The target was a RelE/StbE-family mRNA interferase toxin, part of a type II toxin-antitoxin system, from bacteria of the candidate phyla.

Target sequence: MKSIQYSPEFIKRWKRVPKNIKQKAIVKEKLFRQNCFHPSLKTHKLKGELSYQWAYSIDYHWRIVFYLNGNKAIFTTVGTHSVYK

Starting antibody Fv, with each chain numbered sequentially: VH: DVQLQESGPSLVKPSQTLSLTCSVTGDSIAYDLWSWIRKFPGNRLEYMGYVFYDGTTFYNPSLKSRISITRDTSKNQYYLDLNSVTTEDTATYYCANSNLEYWGQGTLVTVSA VL: DIVLTQSPATLSVTPGNSVSLSCRASQSVRKDLHWYQQKSHESPRLLIKYADELNSGIPSRFSGSGSGTDFTLSINSVETEDFGMYFCQQGDTFLVTFGGGTKLEIK

A model of the two together, with the target as the first chain:
């Protein structure tokens, strides 16, 4: 089981996330806690300046970006596909 | 529509713990961030802190370790405990949602001997 | 802490005239600056979010502008229902802070 920590940027962006997406995100987070590479999450590694970070899908449009530090996952942002910039 | 309502005592003695409840209807507290704010006499607003959907918290450093924000998702309520109060804690206390769009009506708590 | 300084402290206006209220931040808050109205014995009412987005149900005579450190709330053709306190609020940091308020009163 991985512990999750939420960065300041993640908290700020969460405030802007639509309610229906927040609900989907919490369901996906339960899967993430079991296995951050669960197939339904479509977890993938980011490139460039974000190369030590990963993203997983809440749905077709919405993503969570995170990195791993030992047993911990640090959620760094949430948003649509443009969140990689 | 989301509605929030504060409840608790209106009078607390110095050195005691101020305890308030925020009851939320129209939305589940399990999916968001929930705040406490207070307004002092003289119109100064102070953000006190929040509880996040996973139970983690943030507290205003000015309240040090005196503050505790907790929740009960089965009752759709979240709570404020402020320990060791003084007359300087006399204020109107509000609960609010994550983007501070929806606020409770506010409850005046007076700290007096 | 990010300090928000509102000016003027009190603004007297005749209904029908237009006014602007200022909020300055001690450091950049980007566009994470929001405006509230609070009348006596009521909770704050969100008017403008993210510097310039009108909140749902708020009359279009209210508008906001600015980014970084310098922000303005404008009220075109003030109505009698607009008198009360106005606060700015930044959400750029974990510790949310509020301005000291501007009282809008009838001249």
């Amino acid at each position: 089981m991985k512990s999750i920590q939420y960065s300041p940027e993640f908290i700020k962006r969460w405030k802007r996330v639509p309610k229906n997406i927040k609900q989907k995100a919490i369901v996906k987070e339960k899967l993430f806690r079991q296995n951050c590479f669960h197939p339904s999450l479509k977890t993938h590694k980011l490139k460039g300046e974000l190369s030590y970070q990963w993203a997983y899908s809440i749905d077709y449009h919405w993503r969570i970006v995170f990195y791993l530090n030992g047993n911990k996952a640090i959620f760094t942002t949430v948003g649509t596909h443009s969140v990689y910039k | 529509d989301v509605q929030l309502q504060e409840s608790g005592p209106s009078l607390v003695k110095p050195s005691q713990t101020l305890s308030l409840t925020c009851s939320v209807t129209g939305d589940s507290i399990a999916y968001d961030l929930w705040s406490w704010i207070r307004k002092f006499p003289g119109n100064r607003l102070e953000y006190m802190g929040y509880v996040f959907y996973d139970g983690t918290t943030f507290y205003n450093p000015s309240l040090k370790s005196r503050i505790s924000i907790t929740r009960d998702t089965s009752k759709n309520q979240y709570y404020l405990d402020l320990n060791s109060v003084t007359t300087e804690d006399t204020a109107t206390y509000y609960c609010a949602n994550s983007n501070l769009e929806y606020w409770g009506q506010g409850t005046l708590v007076t700290v007096s001997a | 802490d990010i300090v928000l300084t509102q000016s003027p402290a009190t603004l007297s206006v005749t209904p029908g005239n237009s006014v602007s209220l200022s909020c300055r931040a001690s450091q950049s808050v980007r566009k994470d600056l929001h405006w509230y109205q609070q009348k006596s014995h009521e909770s704050p009412r969100l008017l403008i979010k993210y510097a310039d987005e009108l909140n749902s149900g708020i009359p279009s005579r209210f508008s906001g502008s600015g980014s970084g450190t310098d922000f303005t709330l404008s009220i075109n053709s003030v109505e009698t229902e607009d008198f009360g306190m106005y606060f700015c609020q930044q959400g750029d940091t974990f510790l949310v802070t509020f301005g000291g308020g501007t009282k809008l009163e009838i001249k």

Structures and outcomes alike were computed with a structure prediction model, not measured, and the effects described may not reflect real binding.

### Heavy-chain Tyr50→Phe

The model suggested that heavy-chain Tyr50→Phe left affinity for the target higher than before. The residue sits in CDR-H2, where the tyrosine ring had rested against target Ile11. Phenylalanine kept that contact. The two side chains differ only by a hydroxyl group, so the predicted gain may reflect the removal of a polar group beside a nonpolar neighbour. The substitution was carried forward, and this design became the incumbent.

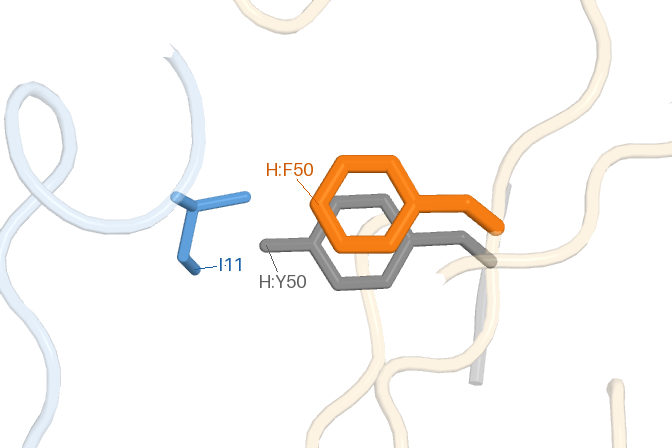
Heavy-chain Tyr50→Phe beside target Ile11, with the old side chain in gray, the new one in orange and the target residue in blue. Throughout, dashed lines are the polar contacts of just the one model drawn; the description keeps to bonds found in a majority of the models.

### Heavy-chain Asp32→Thr / light-chain Asp92→Glu

Heavy-chain Asp32→Thr combined with light-chain Asp92→Glu was predicted to weaken affinity for the target by a large margin. In the incumbent, heavy-chain Asp32 in CDR-H1 formed a salt bridge with target Lys22, and light-chain Asp92 in CDR-L3 formed one with target Lys12. The model could not place the new design reliably on the target, so no replacement contacts can be described. Threonine carries no charge and could not have preserved the pairing with Lys22, which may have contributed. The light-chain change retained its negative charge, but the two effects cannot be separated. The incumbent stood.

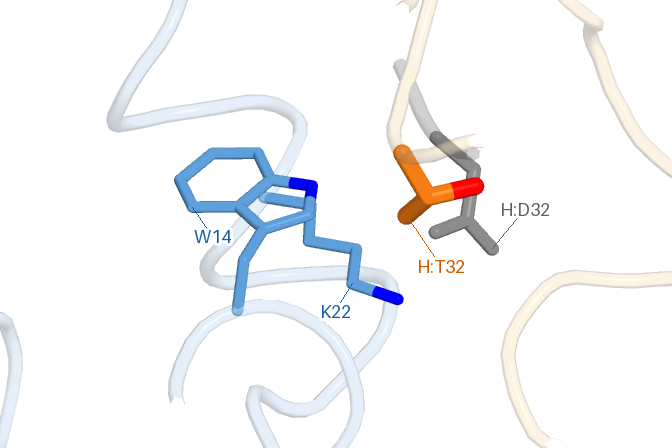
Heavy-chain Asp32→Thr near target Trp14 and Lys22, with the variant laid onto the pose of the earlier design.

### Light-chain Gly91→Arg

Where light-chain Gly91→Arg was made, the binder's predicted affinity fell sharply. Gly91 lies in CDR-L3 and had only marginal contact with target Lys12 and Lys15. Arginine, though far larger, achieved no more than a slight contact with Lys15, and heavy-chain Ser98 lost its own packing against that lysine. A plausible reason is that a bulky, positively charged side chain was poorly suited to a site already lined with lysines. The design was set aside.

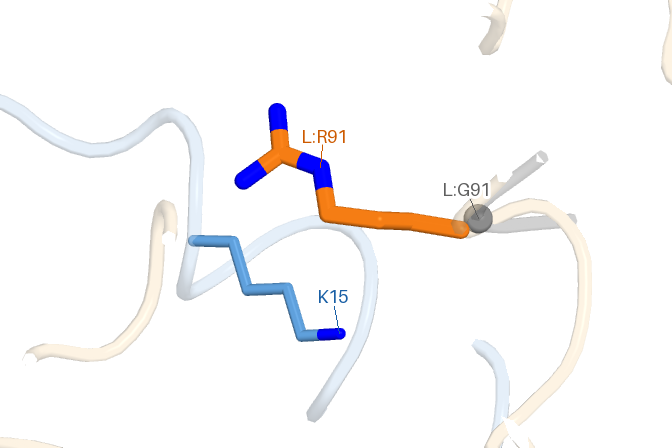
Light-chain Gly91→Arg near target Lys15.

### Heavy-chain Tyr53→Leu

The model suggested that heavy-chain Tyr53→Leu left affinity for the target about where it was. This CDR-H2 tyrosine had touched target Tyr6, Trp14, Ile26 and Glu29, with a hydrogen bond to Glu29. Leucine kept only Tyr6 and Trp14. Elsewhere, heavy-chain Leu33 came to rest on target Lys15, and the backbone of light-chain Asp92 formed a hydrogen bond with target Lys12. These new contacts may have offset the losses. The incumbent was retained.

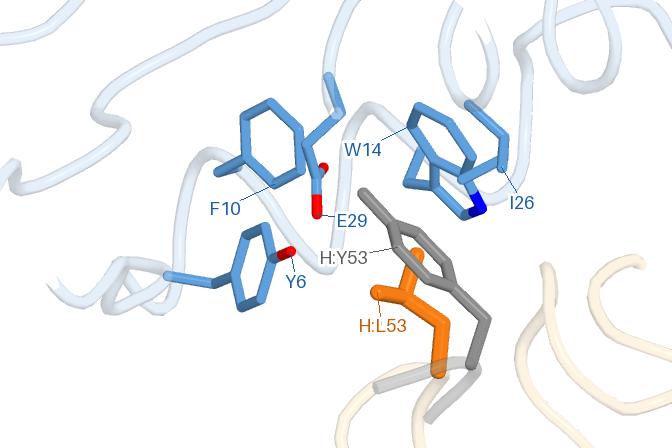
Heavy-chain Tyr53→Leu among target Tyr6, Phe10, Trp14, Ile26 and Glu29.

### Heavy-chain Tyr53→Phe

Heavy-chain Tyr53→Phe was predicted to weaken affinity for the target. Phenylalanine preserved the packing against target Tyr6, Trp14 and Ile26 but lost Glu29, including the hydrogen bond. That loss alone is not a sufficient explanation, since leucine at the same position gave up the same bond, and more packing besides, without a clear predicted penalty. The listed contacts therefore leave the difference between the two unexplained. Tyr53 remained in the incumbent.

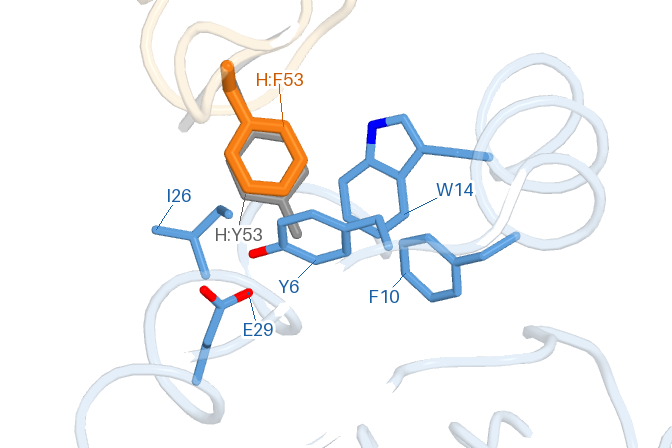
Heavy-chain Tyr53→Phe among target Tyr6, Phe10, Trp14, Ile26 and Glu29.

### Heavy-chain Asp27→Glu

Where heavy-chain Asp27→Glu was made, the binder's predicted affinity was essentially preserved. Asp27, in CDR-H1, had both packed against target Lys19 and formed a salt bridge with it. Glutamate still lay against the lysine, but the salt bridge was no longer present in the model. Both side chains are acidic, so a favourable charge near Lys19 probably persisted even without the close pairing. With no clear gain, the incumbent was unchanged.

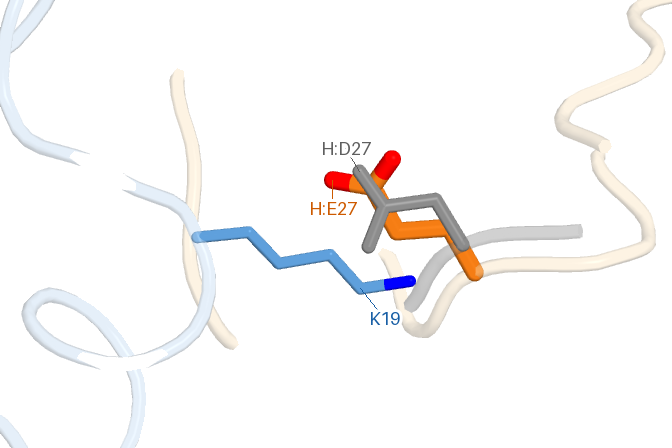
Heavy-chain Asp27→Glu beside target Lys19.

### Heavy-chain Asp54→Ser / Thr56→Ile

The model suggested that heavy-chain Asp54→Ser/Thr56→Ile left affinity for the target higher than before. Both residues belong to CDR-H2 and face target Tyr6. Asp54 had packed against that tyrosine, and serine continued to do so; Thr56 had made only slight contact, whereas isoleucine packed against it properly. The larger nonpolar side chain may suit the aromatic ring, although the pair was tested together and the gain cannot be assigned to either member. Both substitutions entered the new incumbent.

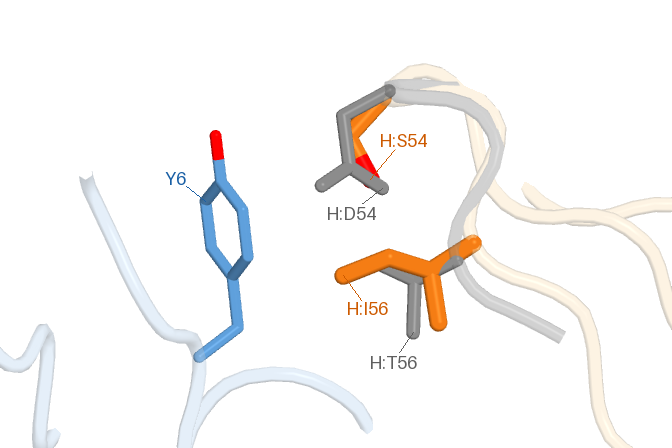
Heavy-chain Asp54→Ser and Thr56→Ile beside target Tyr6.

### Heavy-chain Asp27→Glu / light-chain Asp92→Ala

Heavy-chain Asp27→Glu with light-chain Asp92→Ala was predicted to weaken affinity for the target. Glu27 now made only slight contact with target Lys19, and the backbone hydrogen bond from heavy-chain Gly26 to the same lysine disappeared. Ala92 lost the salt bridge with target Lys12 and made no lasting contact of its own, while light-chain Phe94 gained packing against target Ser7. Because Asp27→Glu alone had been nearly neutral in the earlier incumbent, the loss of negative charge at light-chain position 92 is a likely contributor, though not an isolated one. Neither change was kept.

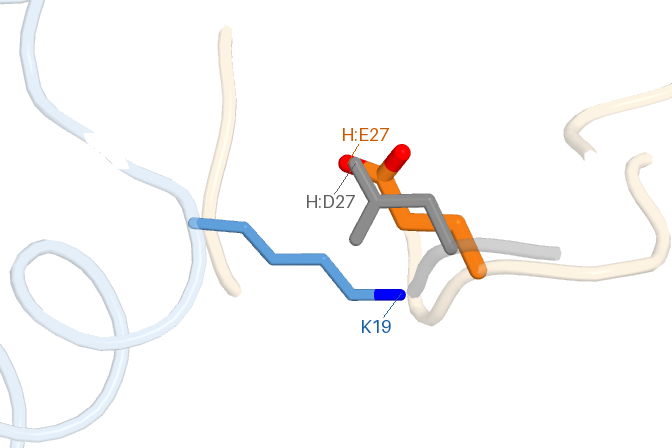
Heavy-chain Asp27→Glu beside target Lys19.

### Heavy-chain Tyr53→Phe, in the newer incumbent

Where heavy-chain Tyr53→Phe was made again, now alongside Ser54 and Ile56, the binder's predicted affinity slipped. The contacts changed as they had before: packing against target Tyr6, Trp14 and Ile26 survived, while the packing and hydrogen bond to Glu29 were lost. The unfavourable prediction for phenylalanine thus held in both backgrounds, but the result for leucine still cautions against attributing it to the hydrogen bond alone. Tyr53 stayed.

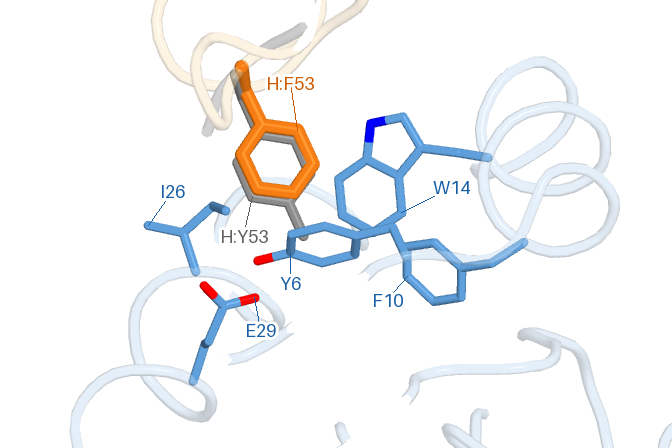
Heavy-chain Tyr53→Phe in the newer incumbent, among target Tyr6, Phe10, Trp14, Ile26 and Glu29.

### Heavy-chain Ser98→Asn

The model suggested that heavy-chain Ser98→Asn left affinity for the target lower than before. Ser98, in CDR-H3, had packed against target Lys15. Asparagine maintained that packing and added a hydrogen bond from its side chain to the lysine's backbone, while heavy-chain Gly26 lost its backbone hydrogen bond to target Lys19. The local contacts looked richer, so they do not account for the decline. The incumbent kept Ser98.

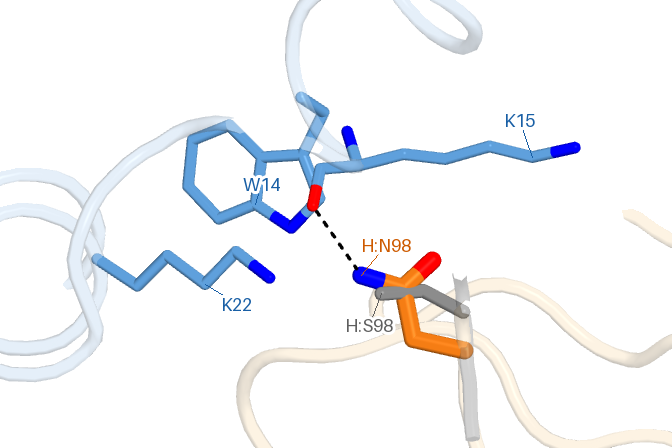
Heavy-chain Ser98→Asn near target Trp14, Lys15 and Lys22.

### Light-chain Tyr50→Trp / Asp92→Gln

Light-chain Tyr50→Trp/Asp92→Gln was predicted to leave affinity for the target much as it was. In CDR-L2, tryptophan replaced tyrosine against target Arg16 and kept the packing. In CDR-L3, Asp92 gave up its salt bridge with target Lys12, while Gln92 formed a hydrogen bond to that lysine through its backbone. This polar contact may have partly compensated for the lost charge, but opposing effects from the two substitutions cannot be excluded. The incumbent was retained.

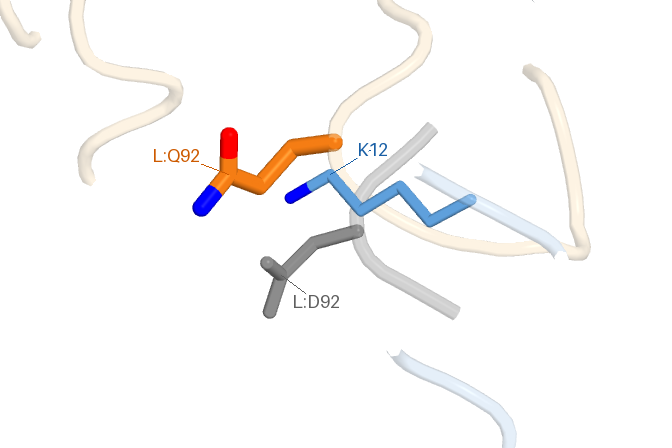
Light-chain Asp92→Gln beside target Lys12.

### Heavy-chain Tyr31→Gln

Where heavy-chain Tyr31→Gln was made, the binder's predicted affinity was broadly preserved. Tyr31, in CDR-H1, had lain against target Gln23 and Ile26, with its backbone hydrogen-bonded to target Trp14. Glutamine kept the packing but not the backbone bond. An aromatic ring therefore seemed unnecessary here, perhaps because glutamine was long enough to cover the same two residues. The design offered no clear advance, and Tyr31 remained.

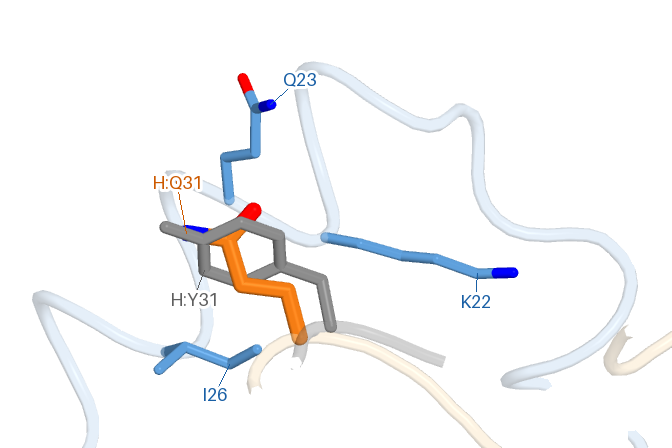
Heavy-chain Tyr31→Gln near target Lys22, Gln23 and Ile26.

### Light-chain Phe94→Leu

The model suggested that light-chain Phe94→Leu left affinity for the target higher than before. This CDR-L3 residue had packed against target Pro8 and Ile11, and leucine touched the same pair. The smaller aliphatic side chain may fit this nonpolar patch more easily, although the unchanged contacts do not demonstrate it. Heavy-chain Gly26 again lost its hydrogen bond to target Lys19, so that loss did not prevent a predicted gain. Leu94 was carried into the new incumbent.

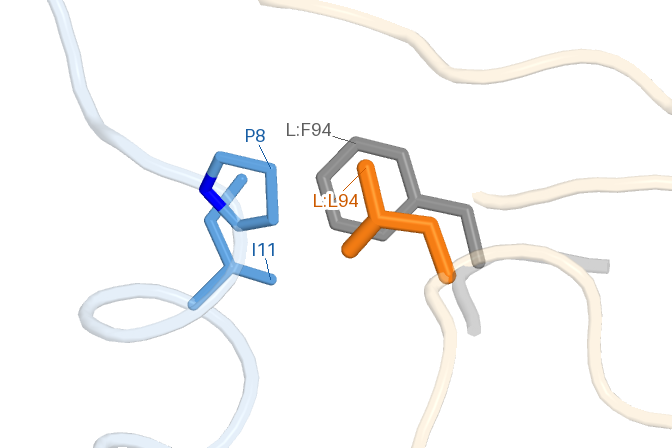
Light-chain Phe94→Leu beside target Pro8 and Ile11.

### Heavy-chain Ser54→Trp

Heavy-chain Ser54→Trp was predicted to weaken affinity for the target. Ser54 had packed against target Tyr6. Tryptophan left that residue and lay instead across target Ile26, Glu29, Lys30 and Arg33, with a hydrogen bond to Glu29; heavy-chain Asp32 also gained a hydrogen bond to target Trp14. The greater number of contacts did not translate into a better prediction, possibly because so large a side chain disturbed a compact arrangement around Tyr6. Ser54 was kept.

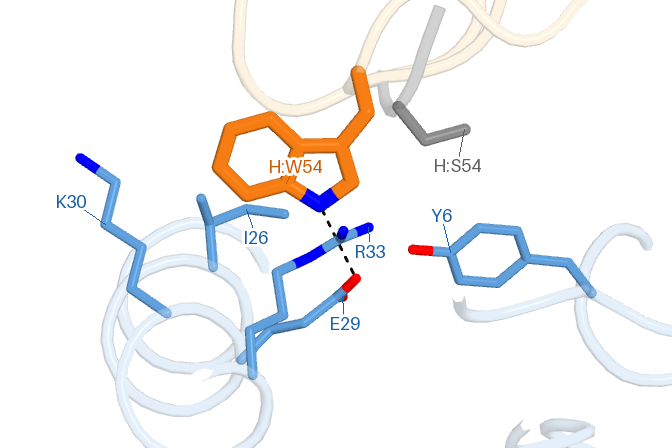
Heavy-chain Ser54→Trp near target Tyr6, Ile26, Glu29, Lys30 and Arg33.

### Light-chain Val96→Leu

Where light-chain Val96→Leu was made, the binder's predicted affinity was about the same. Val96, in CDR-L3, had only grazed target Lys15, and leucine did likewise. Both are aliphatic and similar in size, which is consistent with the small effect. The incumbent kept Val96.

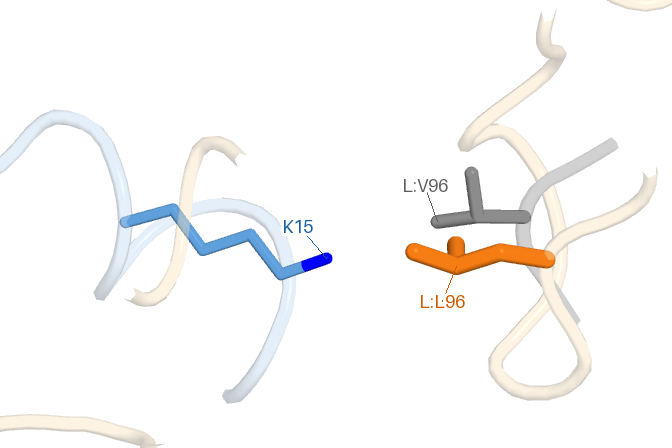
Light-chain Val96→Leu near target Lys15.

### The resulting design and what the target favoured

The best design overall combined heavy-chain Tyr50→Phe, Asp54→Ser and Thr56→Ile with light-chain Phe94→Leu. Its predicted affinity was far higher than that of the starting antibody.

Final antibody Fv: VH: DVQLQESGPSLVKPSQTLSLTCSVTGDSIAYDLWSWIRKFPGNRLEYMGFVFYSGITFYNPSLKSRISITRDTSKNQYYLDLNSVTTEDTATYYCANSNLEYWGQGTLVTVSA VL: DIVLTQSPATLSVTPGNSVSLSCRASQSVRKDLHWYQQKSHESPRLLIKYADELNSGIPSRFSGSGSGTDFTLSINSVETEDFGMYFCQQGDTLLVTFGGGTKLEIK

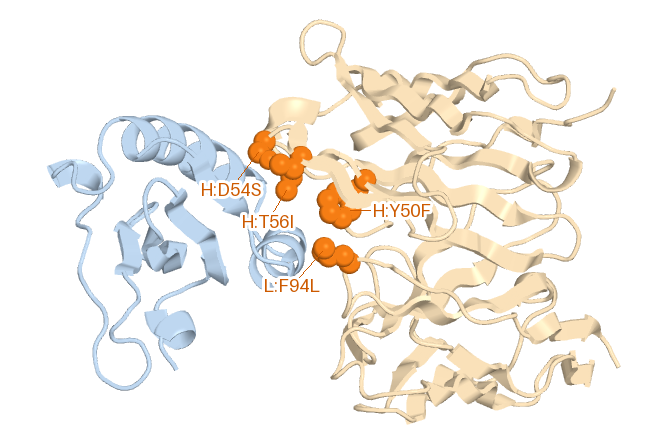
The whole final complex, with the target in pale blue, the binder in pale orange and the side chains that differ from the start as orange spheres.

The predictions favoured a nonpolar CDR-H2 surface against the target's Tyr6, Phe10, Ile11 and Trp14. Heavy-chain Phe52, never varied, touched all four; Phe50 was preferred to tyrosine beside Ile11. Ser54 with Ile56 was favoured as a pair facing Tyr6, and tryptophan at position 54 was best avoided. At position 53, tyrosine was favoured over phenylalanine, while leucine was tolerated. On the light chain, leucine was favoured at position 94, against Pro8 and Ile11.

Around this core, the target's basic residues appeared to favour acidic partners. Heavy-chain Asp27 faced Lys19, where glutamate was tolerated alone, and Asp32 faced Lys22. Light-chain Asp92 faced Lys12; alanine there accompanied a loss and glutamine did not, but every change at 92 was paired with another. The salt bridges of light-chain Arg30 with Glu9 and Glu53 with Arg16 were never tested. The predictions advised against arginine at light-chain position 91, near the lysines, and against asparagine at heavy-chain position 98. They also advised against judging a substitution by its number of contacts alone.